# Editing a minibinder against a CPXCG motif-containing cysteine-rich protein

The target is a CPXCG motif-containing cysteine-rich protein from Gammaproteobacteria.

Target sequence: MNTWEEYATACPYCNAPITLLLDCSEAYQEYIEDCEVCCQPITVHLRISGDLENDVIQVELSQDHYSE

Starting binder: GPSVAEVRAIAVREVRRALERMPRSERLRYAREAQRFYVRAFERQHLAELLAEGLSPEAAAAEADSRRKELNAQLHEEFKSILLELARQDRNQ

Here is the predicted structure of the unmutated complex.
């Protein structure tokens, strides 16, 4: 069943508690979400793996560190 | 220029319309990209208006940042609500 998951975590910039909304219908997603508290851009890496009966949801957050 | 409430109303209306017309798999990315677009456009215009009104650069930046954070938090919640609403409708359809 495809579901939206609310994922409680902390912002990698400001450490504020935040809740991400994840689309668990795709095995891999990468998107940018601005922190709901500090507005800094968080790159969200979502991977879903596991066997056919049990999904493992892996979330990694990274800062947008592009230097010019 | 438009207030936080005015931008929020426009953004919610336009984003809901777009989300209703796209595949579920595209909705989250689109909503978060749209949030960034509206928030950054608002901040840029609001900052320019404050400077034109004569606020110091420091005061203008602080006020624009405060309004940006306000709009960002509101759109975050509004777009999440829309995404969840559409997901419920899809399951019932």
């Amino acid at each position: 069943m495809n579901t939206w998951e609310e994922y409680a975590t902390a912002c990698p910039y400001c450490n504020a508690p935040i809740t991400l909304l994840l689309d668990c219908s795709e095995a891999y997603q990468e998107y940018i979400e601005d922190c709901e508290v500090c507005c800094q851009p968080i790159t969200v890496h979502l991977r879903i793996s596991g066997d056919l009966e049990n999904d493992v949801i892996q979330v990694e957050l990274s800062q947008d560190h592009y230097s010019e | 220029g438009p207030s936080v409430a005015e931008v929020r109303a426009i953004a919610v209306r336009e984003v809901r319309r777009a989300l209703e017309r796209m595949p579920r798999s595209e909705r989250l990315r689109y909503a978060r990209e749209a949030q960034r677009f509206y928030v950054r456009a608002f901040e840029r215009q609001h900052l320019a208006e404050l400077l034109a009104e004569g606020l110091s650069p420091e005061a203008a930046a602080a006020e624009a940042d405060s309004r940006r954070k306000e709009l960002n938090a509101q759109l975050h919640e509004e777009f999440k609500s829309i995404l969840l609403e559409l997901a419920r409708q899809d399951r019932n359809q």

All structures and binding effects here are computed predictions, and none is measured.

## Variant 1

Changing the binder's arginine 36 to alanine and asparagine 72 to arginine is predicted to impair binding severely. In the parent, Arg36 on helix 2 forms a salt bridge with target Asp34, and Asn72 on helix 3 hydrogen-bonds to the backbone of target Cys35. The variant cannot be placed reliably, and either change could be responsible.

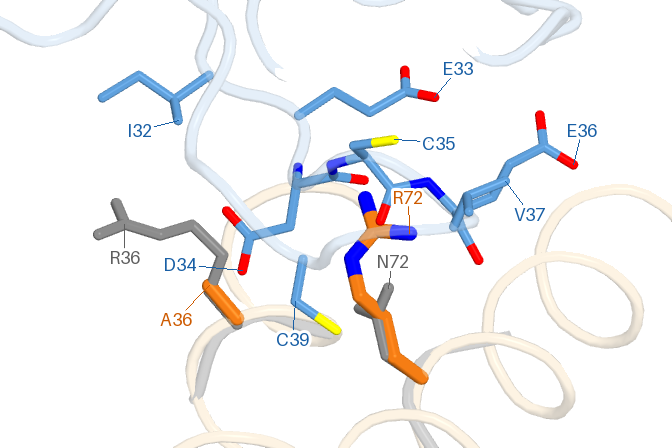
Asparagine 72 to arginine and arginine 36 to alanine, overlaid on the parent's pose near target Asp34 and Cys35, with old side chains gray, new ones orange and target residues blue. Throughout, dashed lines are the polar contacts of just the one model drawn; a bond that most other predictions lack is treated as absent in the text.

## Variant 2

Arginine 32 to glutamate and arginine 36 to leucine give a large predicted loss. The parent's arginines pair with target Glu33 and Asp34. No dependable pose emerges, plausibly because the edits remove this positive charge and bring an acid to an already acidic strand.

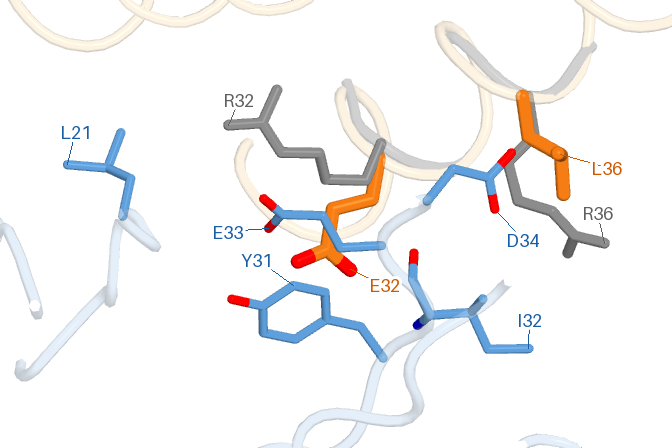
Arginine 32 to glutamate and arginine 36 to leucine, overlaid on the parent's pose beside target Glu33 and Asp34.

## Variant 3

Leucine 28 to isoleucine, glutamine 35 to arginine, glutamine 45 to aspartate and leucine 83 to isoleucine are together predicted to boost binding. Gln35 only grazed target Asp34, whereas Arg35 hydrogen-bonds to its backbone and takes over the salt bridge to target Glu33 from binder Arg32. Both isoleucines touch target Leu21 and give up the leucines' contact with Trp4. Position 45 stays off the interface. Arg35 is a plausible contributor, though it is not isolated. This variant becomes the parent.

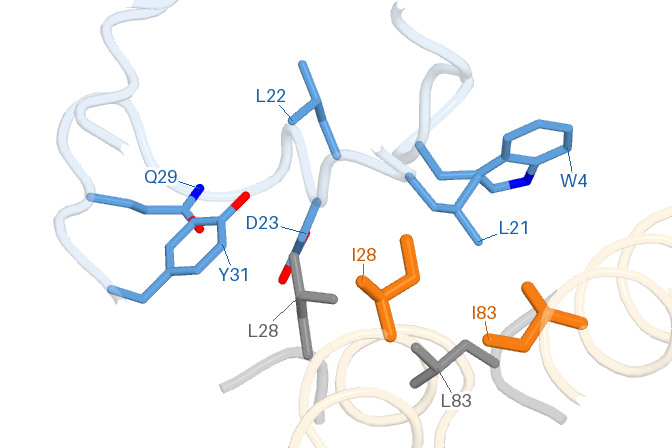
Leucine 28 to isoleucine and leucine 83 to isoleucine, near target Trp4, Leu21 and Asp23.

## Variant 4

With arginine 68 to tyrosine and lysine 69 to glycine, the binder is predicted to bind much more weakly. Both original helix 3 residues rest against the target loop holding Cys38 and Cys39. The new pose is uncertain, but losing long, positive side chains may be costly against so acidic a target.

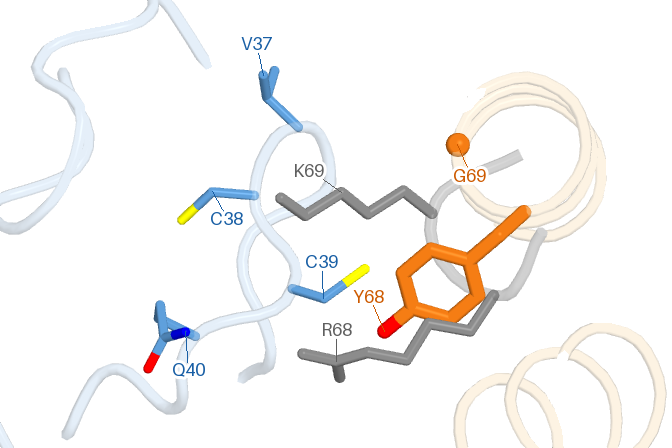
Arginine 68 to tyrosine and lysine 69 to glycine, beside target Cys38 and Cys39.

## Variant 5

Lysine 69 to proline, isoleucine 83 to valine, leucine 84 to methionine and alanine 87 to leucine leave predicted binding about level. Pro69 only brushes the target's cysteine loop, while Val83 still meets target Leu21. Leu87 stays against target Trp4, and Met84 extends from that ring to Glu6 and Leu21. Added contact there may offset the loss at the loop. The parent is kept.

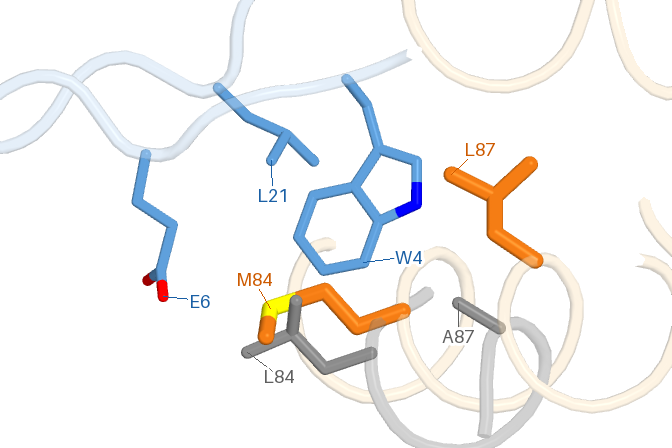
Leucine 84 to methionine and alanine 87 to leucine, near target Trp4, Glu6 and Leu21.

## Variant 6

Isoleucine 28 to leucine, arginine 32 to serine, arginine 35 to phenylalanine and arginine 68 to lysine are expected to hurt binding badly. Leu28 moves to target Trp4 and Tyr31, Ser32 hydrogen-bonds to the backbone of target Ile32, and Lys68 preserves the contact with target Cys39. Phe35 lies against target Asp34 but can make neither arginine's salt bridge nor its backbone hydrogen bond, a likely part of the cost.

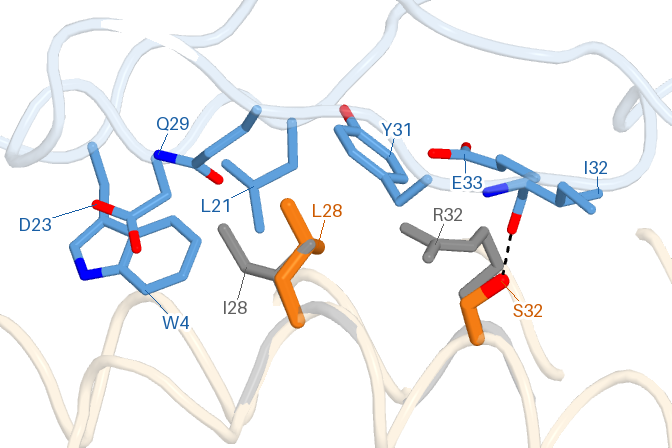
Isoleucine 28 to leucine and arginine 32 to serine near target Trp4, Tyr31 and Ile32, with the parent overlaid on the new pose.

## Variant 7

Isoleucine 28 to glutamine, arginine 32 to serine, arginine 35 to lysine and alanine 87 to glycine make little predicted difference. Gln28 lies against target Trp4 and Tyr31, Ser32 hydrogen-bonds to target Glu33, and Gly87 nearly loses Trp4. Lys35 reproduces arginine's bonds to target Glu33 and Asp34, which may explain why this serine-bearing variant fares better than the previous one. The parent stays.

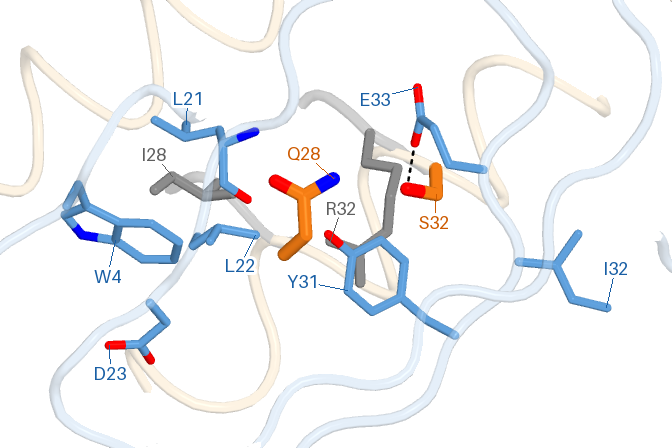
Isoleucine 28 to glutamine and arginine 32 to serine, near target Trp4, Tyr31 and Glu33.

## Variant 8

Arginine 35 to alanine, lysine 69 to glutamate and leucine 84 to aspartate are predicted to diminish binding sharply. The parent uses these positions to engage target Glu33, the cysteine loop and Trp4, respectively. The variant has no trustworthy pose. Every edit makes the binder more negative, which probably suits this acidic target poorly.

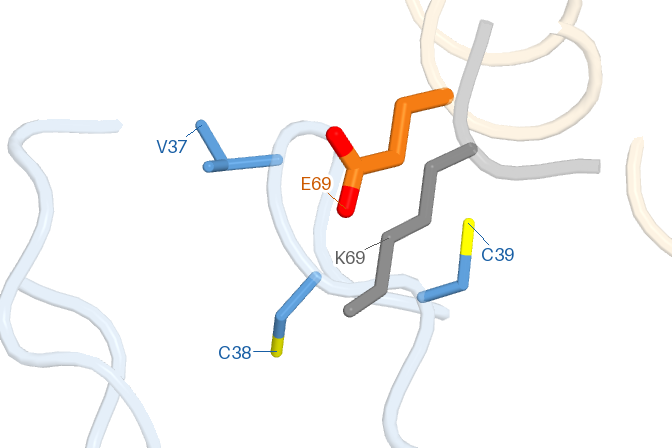
Lysine 69 to glutamate, beside target Val37, Cys38 and Cys39.

## Variant 9

Arginine 32 to isoleucine, arginine 68 to lysine and isoleucine 83 to leucine bring a predicted gain. Ile32 keeps the contacts with target Tyr31 and Glu33 and adds Leu21. With binder Arg35 already serving Glu33, position 32 may be free to cover nonpolar surface. Lys68 still touches target Cys39, and Leu83 returns to Trp4. The unedited binder Arg29 also gains contacts with target Asp23, Gln29 and Tyr31. All three edits carry into the new parent.

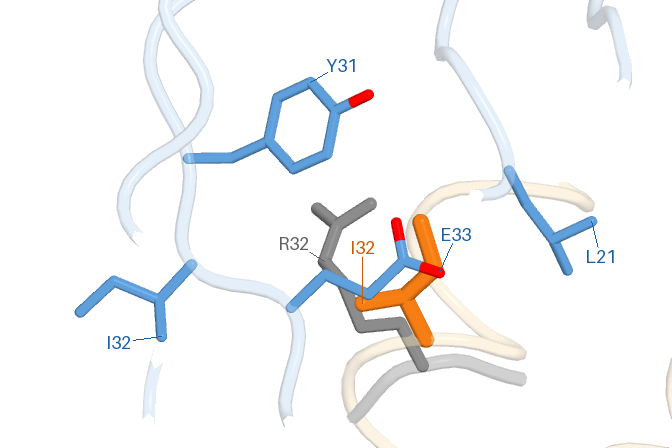
Arginine 32 to isoleucine, among target Leu21, Tyr31 and Glu33.

## Variant 10

Serine 25 to alanine, arginine 29 to asparagine and histidine 76 to leucine are predicted to impair binding greatly. Position 25 is marginal before and after. The shorter Asn29 loses the salt bridge to target Asp23 and all other steady contact. Leu76 still touches target Glu36 but lacks histidine's hydrogen bonds to it and to the Thr19 backbone. These polar losses probably account for the drop.

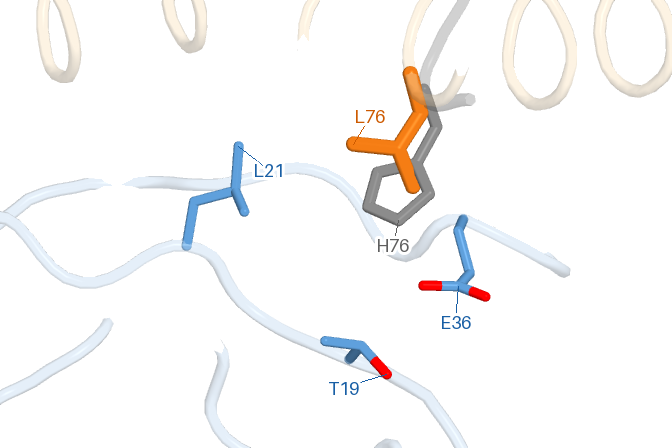
Histidine 76 to leucine, near target Thr19, Leu21 and Glu36.

## Variant 11

Lysine 69 to aspartate and asparagine 72 to isoleucine produce a steep predicted loss. The binding mode is unresolved, but isoleucine's side chain cannot replace Asn72's hydrogen bonds to the backbone of target Cys35 and Glu36. Aspartate also reverses the charge of a residue that lay against target Cys38.

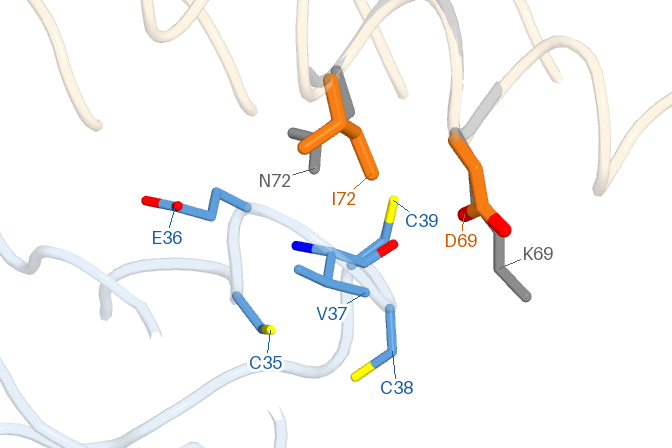
Asparagine 72 to isoleucine and lysine 69 to aspartate, overlaid on the parent's pose near target Cys35, Glu36 and Cys38.

## Variant 12

Isoleucine 32 to valine, arginine 35 to lysine and lysine 69 to arginine are expected to hurt binding considerably. The smaller Val32 loses target Leu21 and Tyr31, and Arg69 only skims the cysteine loop. Lys35 keeps the backbone hydrogen bond to target Asp34, but binder Arg29 loses its partners. Even conservative edits appear able to unsettle neighbouring contacts.

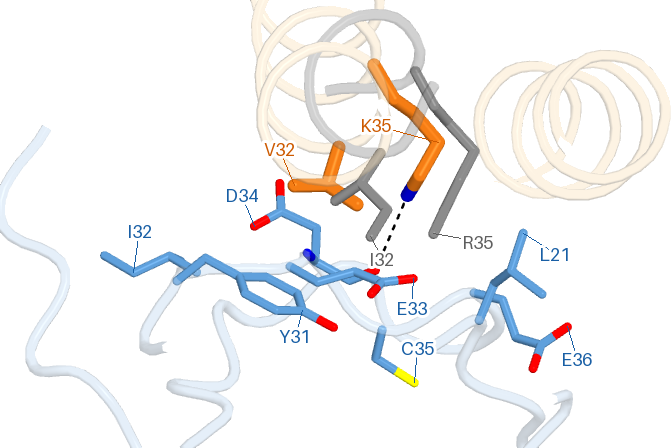
Isoleucine 32 to valine and arginine 35 to lysine, near target Leu21, Tyr31, Glu33 and Asp34.

## Variant 13

Glutamate 26 to glutamine and histidine 76 to tyrosine are predicted to improve binding. Tyr76 retains hydrogen bonds to target Glu36 and the Thr19 backbone, and its larger ring also reaches Leu21, which binder Lys80 lets go. Tyrosine thus seems to suit a site with both polar and nonpolar partners. Position 26 makes no steady contact, though removing its negative charge could contribute. This variant is the new parent.

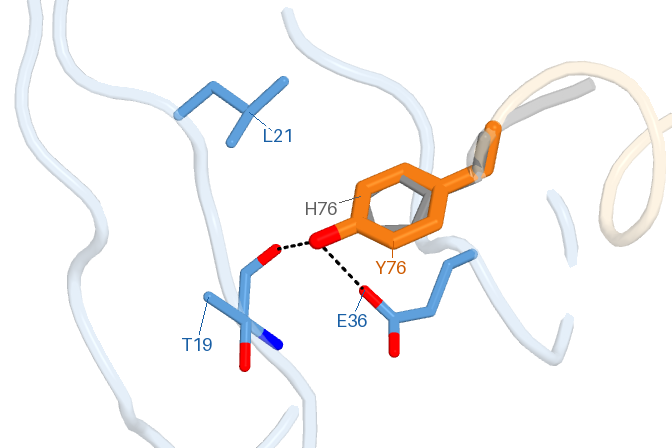
Histidine 76 to tyrosine, near target Thr19, Leu21 and Glu36.

## Variant 14

After arginine 29 to phenylalanine, arginine 35 to lysine and alanine 73 to leucine, the binder is predicted to bind more weakly. Phe29 merely grazes target Asp23, and Lys35 this time has only slight contact with target Asp34. Leu73 gains contact with target Glu36, apparently too little to make up for the lost salt bridges and hydrogen bonds.

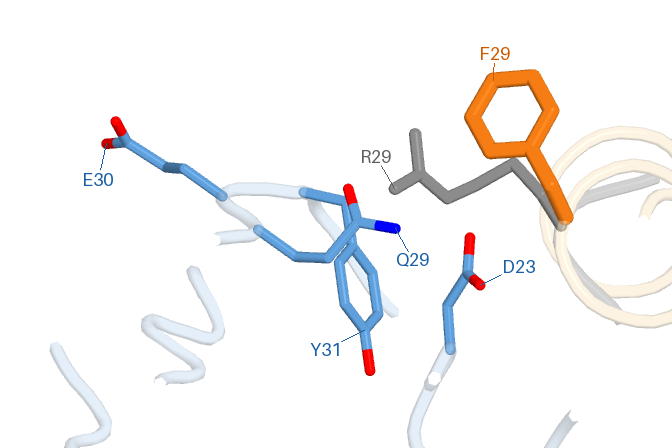
Arginine 29 to phenylalanine, near target Asp23, Gln29 and Tyr31.

## Variant 15

Arginine 29 to lysine, arginine 35 to glutamine and lysine 68 to asparagine are predicted to diminish binding drastically. No convincing pose is found. Gln35 cannot form a salt bridge with target Glu33, and the shorter Asn68 may miss Cys39. Lys29 keeps its charge but lacks the broad guanidinium group that may help arginine engage target Asp23, Gln29 and Tyr31 together.

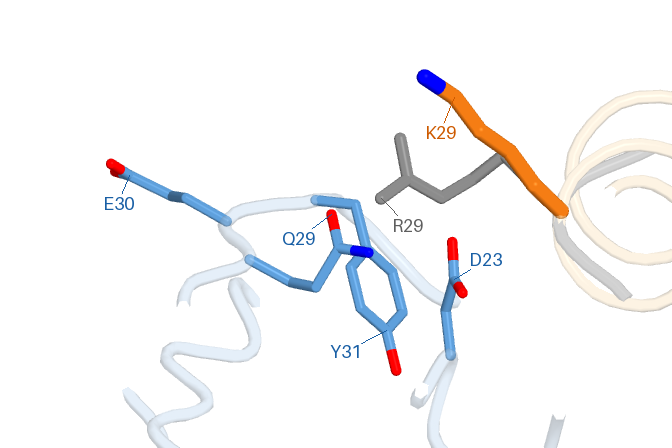
Arginine 29 to lysine, overlaid on the parent's pose near target Asp23, Gln29 and Tyr31.

## Variant 16

Isoleucine 28 to glutamine and tyrosine 76 to histidine give a predicted loss. Gln28 adds hydrogen bonds to target Tyr31 and the Leu21 backbone, but binder residues 28, 32 and 76 all stop packing against Leu21. Binder Arg24 replaces Arg29 in pairing with target Asp23. Since Gln28 was tolerated in variant 7, the result is consistent with Tyr76 being useful, without isolating it.

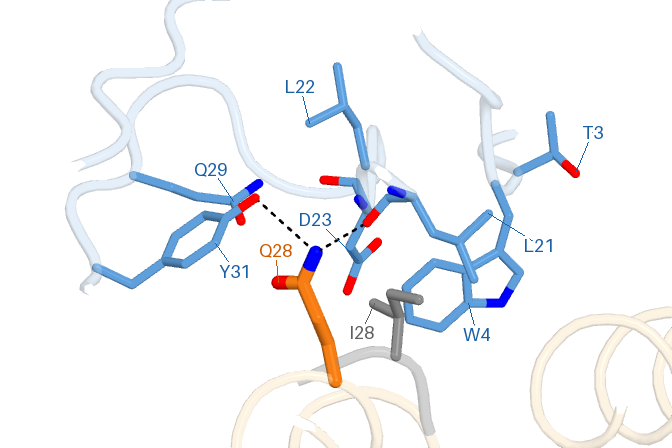
Isoleucine 28 to glutamine, near target Trp4, Leu21 and Tyr31.

## Variant 17

Isoleucine 32 to leucine and arginine 35 to leucine are expected to hurt binding heavily, and the modelled pose is unreliable. Leucine at 35 cannot supply arginine's bonds to target Glu33 and Asp34. Whether Leu32 could fill isoleucine's place against target Leu21 and Tyr31 remains open.

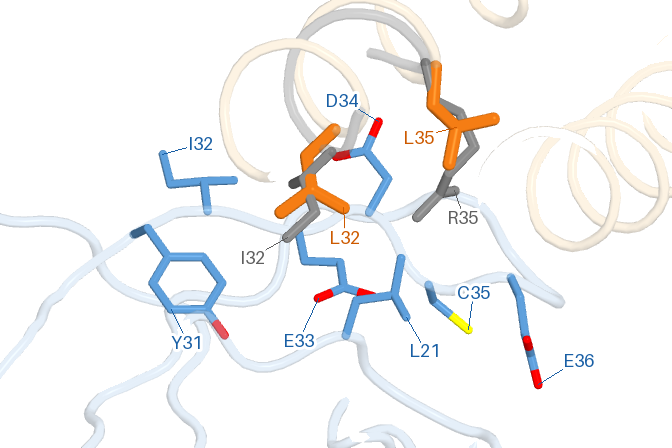
Isoleucine 32 to leucine and arginine 35 to leucine, near target Leu21, Tyr31, Glu33 and Asp34.

## Variant 18

Arginine 24 to tyrosine, isoleucine 28 to tryptophan and lysine 68 to tyrosine result in a large predicted loss. The variant finds no clear placement. Tryptophan may be too bulky for Ile28's site among target Trp4, Leu21 and Asp23. The tyrosines also remove positive charge, near target Thr3 and Cys39.

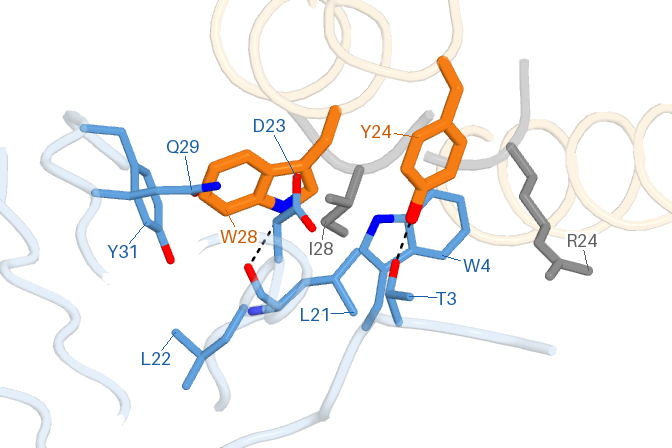
Isoleucine 28 to tryptophan and arginine 24 to tyrosine, near target Thr3, Trp4, Leu21 and Asp23.

## Variant 19

Arginine 24 to lysine and alanine 73 to threonine leave predicted binding essentially unchanged. Position 24 still only brushes target Thr3. Thr73 adds a hydrogen bond to the backbone of target Glu36, while binder Arg35 loses its salt bridge to Glu33, and these effects may cancel. The parent is kept.

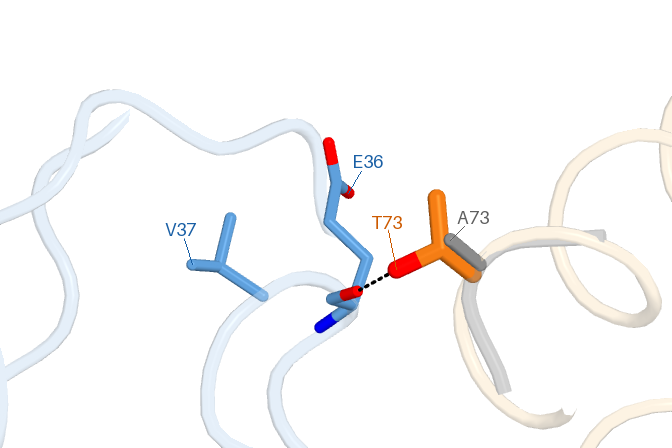
Alanine 73 to threonine, beside target Glu36 and Val37.

## The best design

Variant 13, which carries forward the edits of variants 3 and 9, is the best overall. It has a confidently modelled interface and is predicted to bind far more tightly than the start. It differs by Gln26, Ile28, Ile32, Arg35, Asp45, Lys68 and Tyr76, with position 83 back at leucine.

Final binder: GPSVAEVRAIAVREVRRALERMPRSQRIRYAIEARRFYVRAFERDHLAELLAEGLSPEAAAAEADSRKKELNAQLYEEFKSILLELARQDRNQ

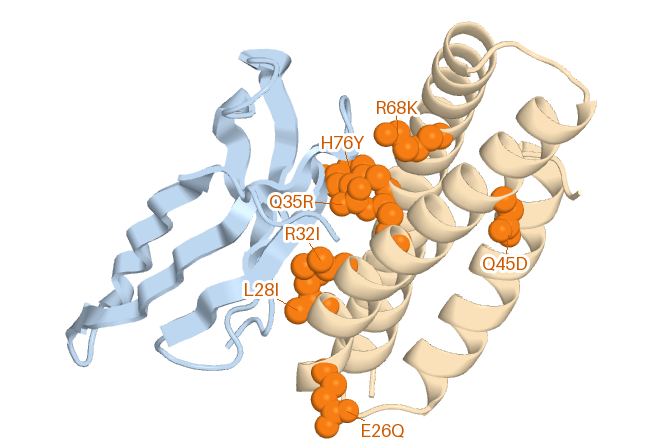
The final complex, with the target pale blue, the binder pale orange and side chains that differ from the start as orange spheres.

## What this target wants

Because edits came in groups, the preferences at individual positions are inferences.

On binder helix 2, the predictions favor arginines at 29, 35 and 36, facing target Asp23, Glu33 and Asp34. Lysine at 35 keeps arginine's contacts only in some settings. They also favor isoleucines at 28 and 32, which together cover the patch formed by target Trp4, Leu21 and Tyr31.

On helix 3, they favor lysines at 68 and 69 against the target's cysteine loop, and asparagine at 72 to hydrogen-bond to its backbone. Tyrosine at 76 combines hydrogen bonds to target Thr19 and Glu36 with packing against Leu21. Lys80 pairs with target Glu6, while nonpolar side chains at 83 and 84, both leucine here, cover Trp4.

The predictions argue against new acids at binder positions 32, 69 and 84, uncharged replacements at 29, 35 and 36, and large aromatics at 28 and 68. They also disfavor giving up the hydrogen bonds at 72 and 76.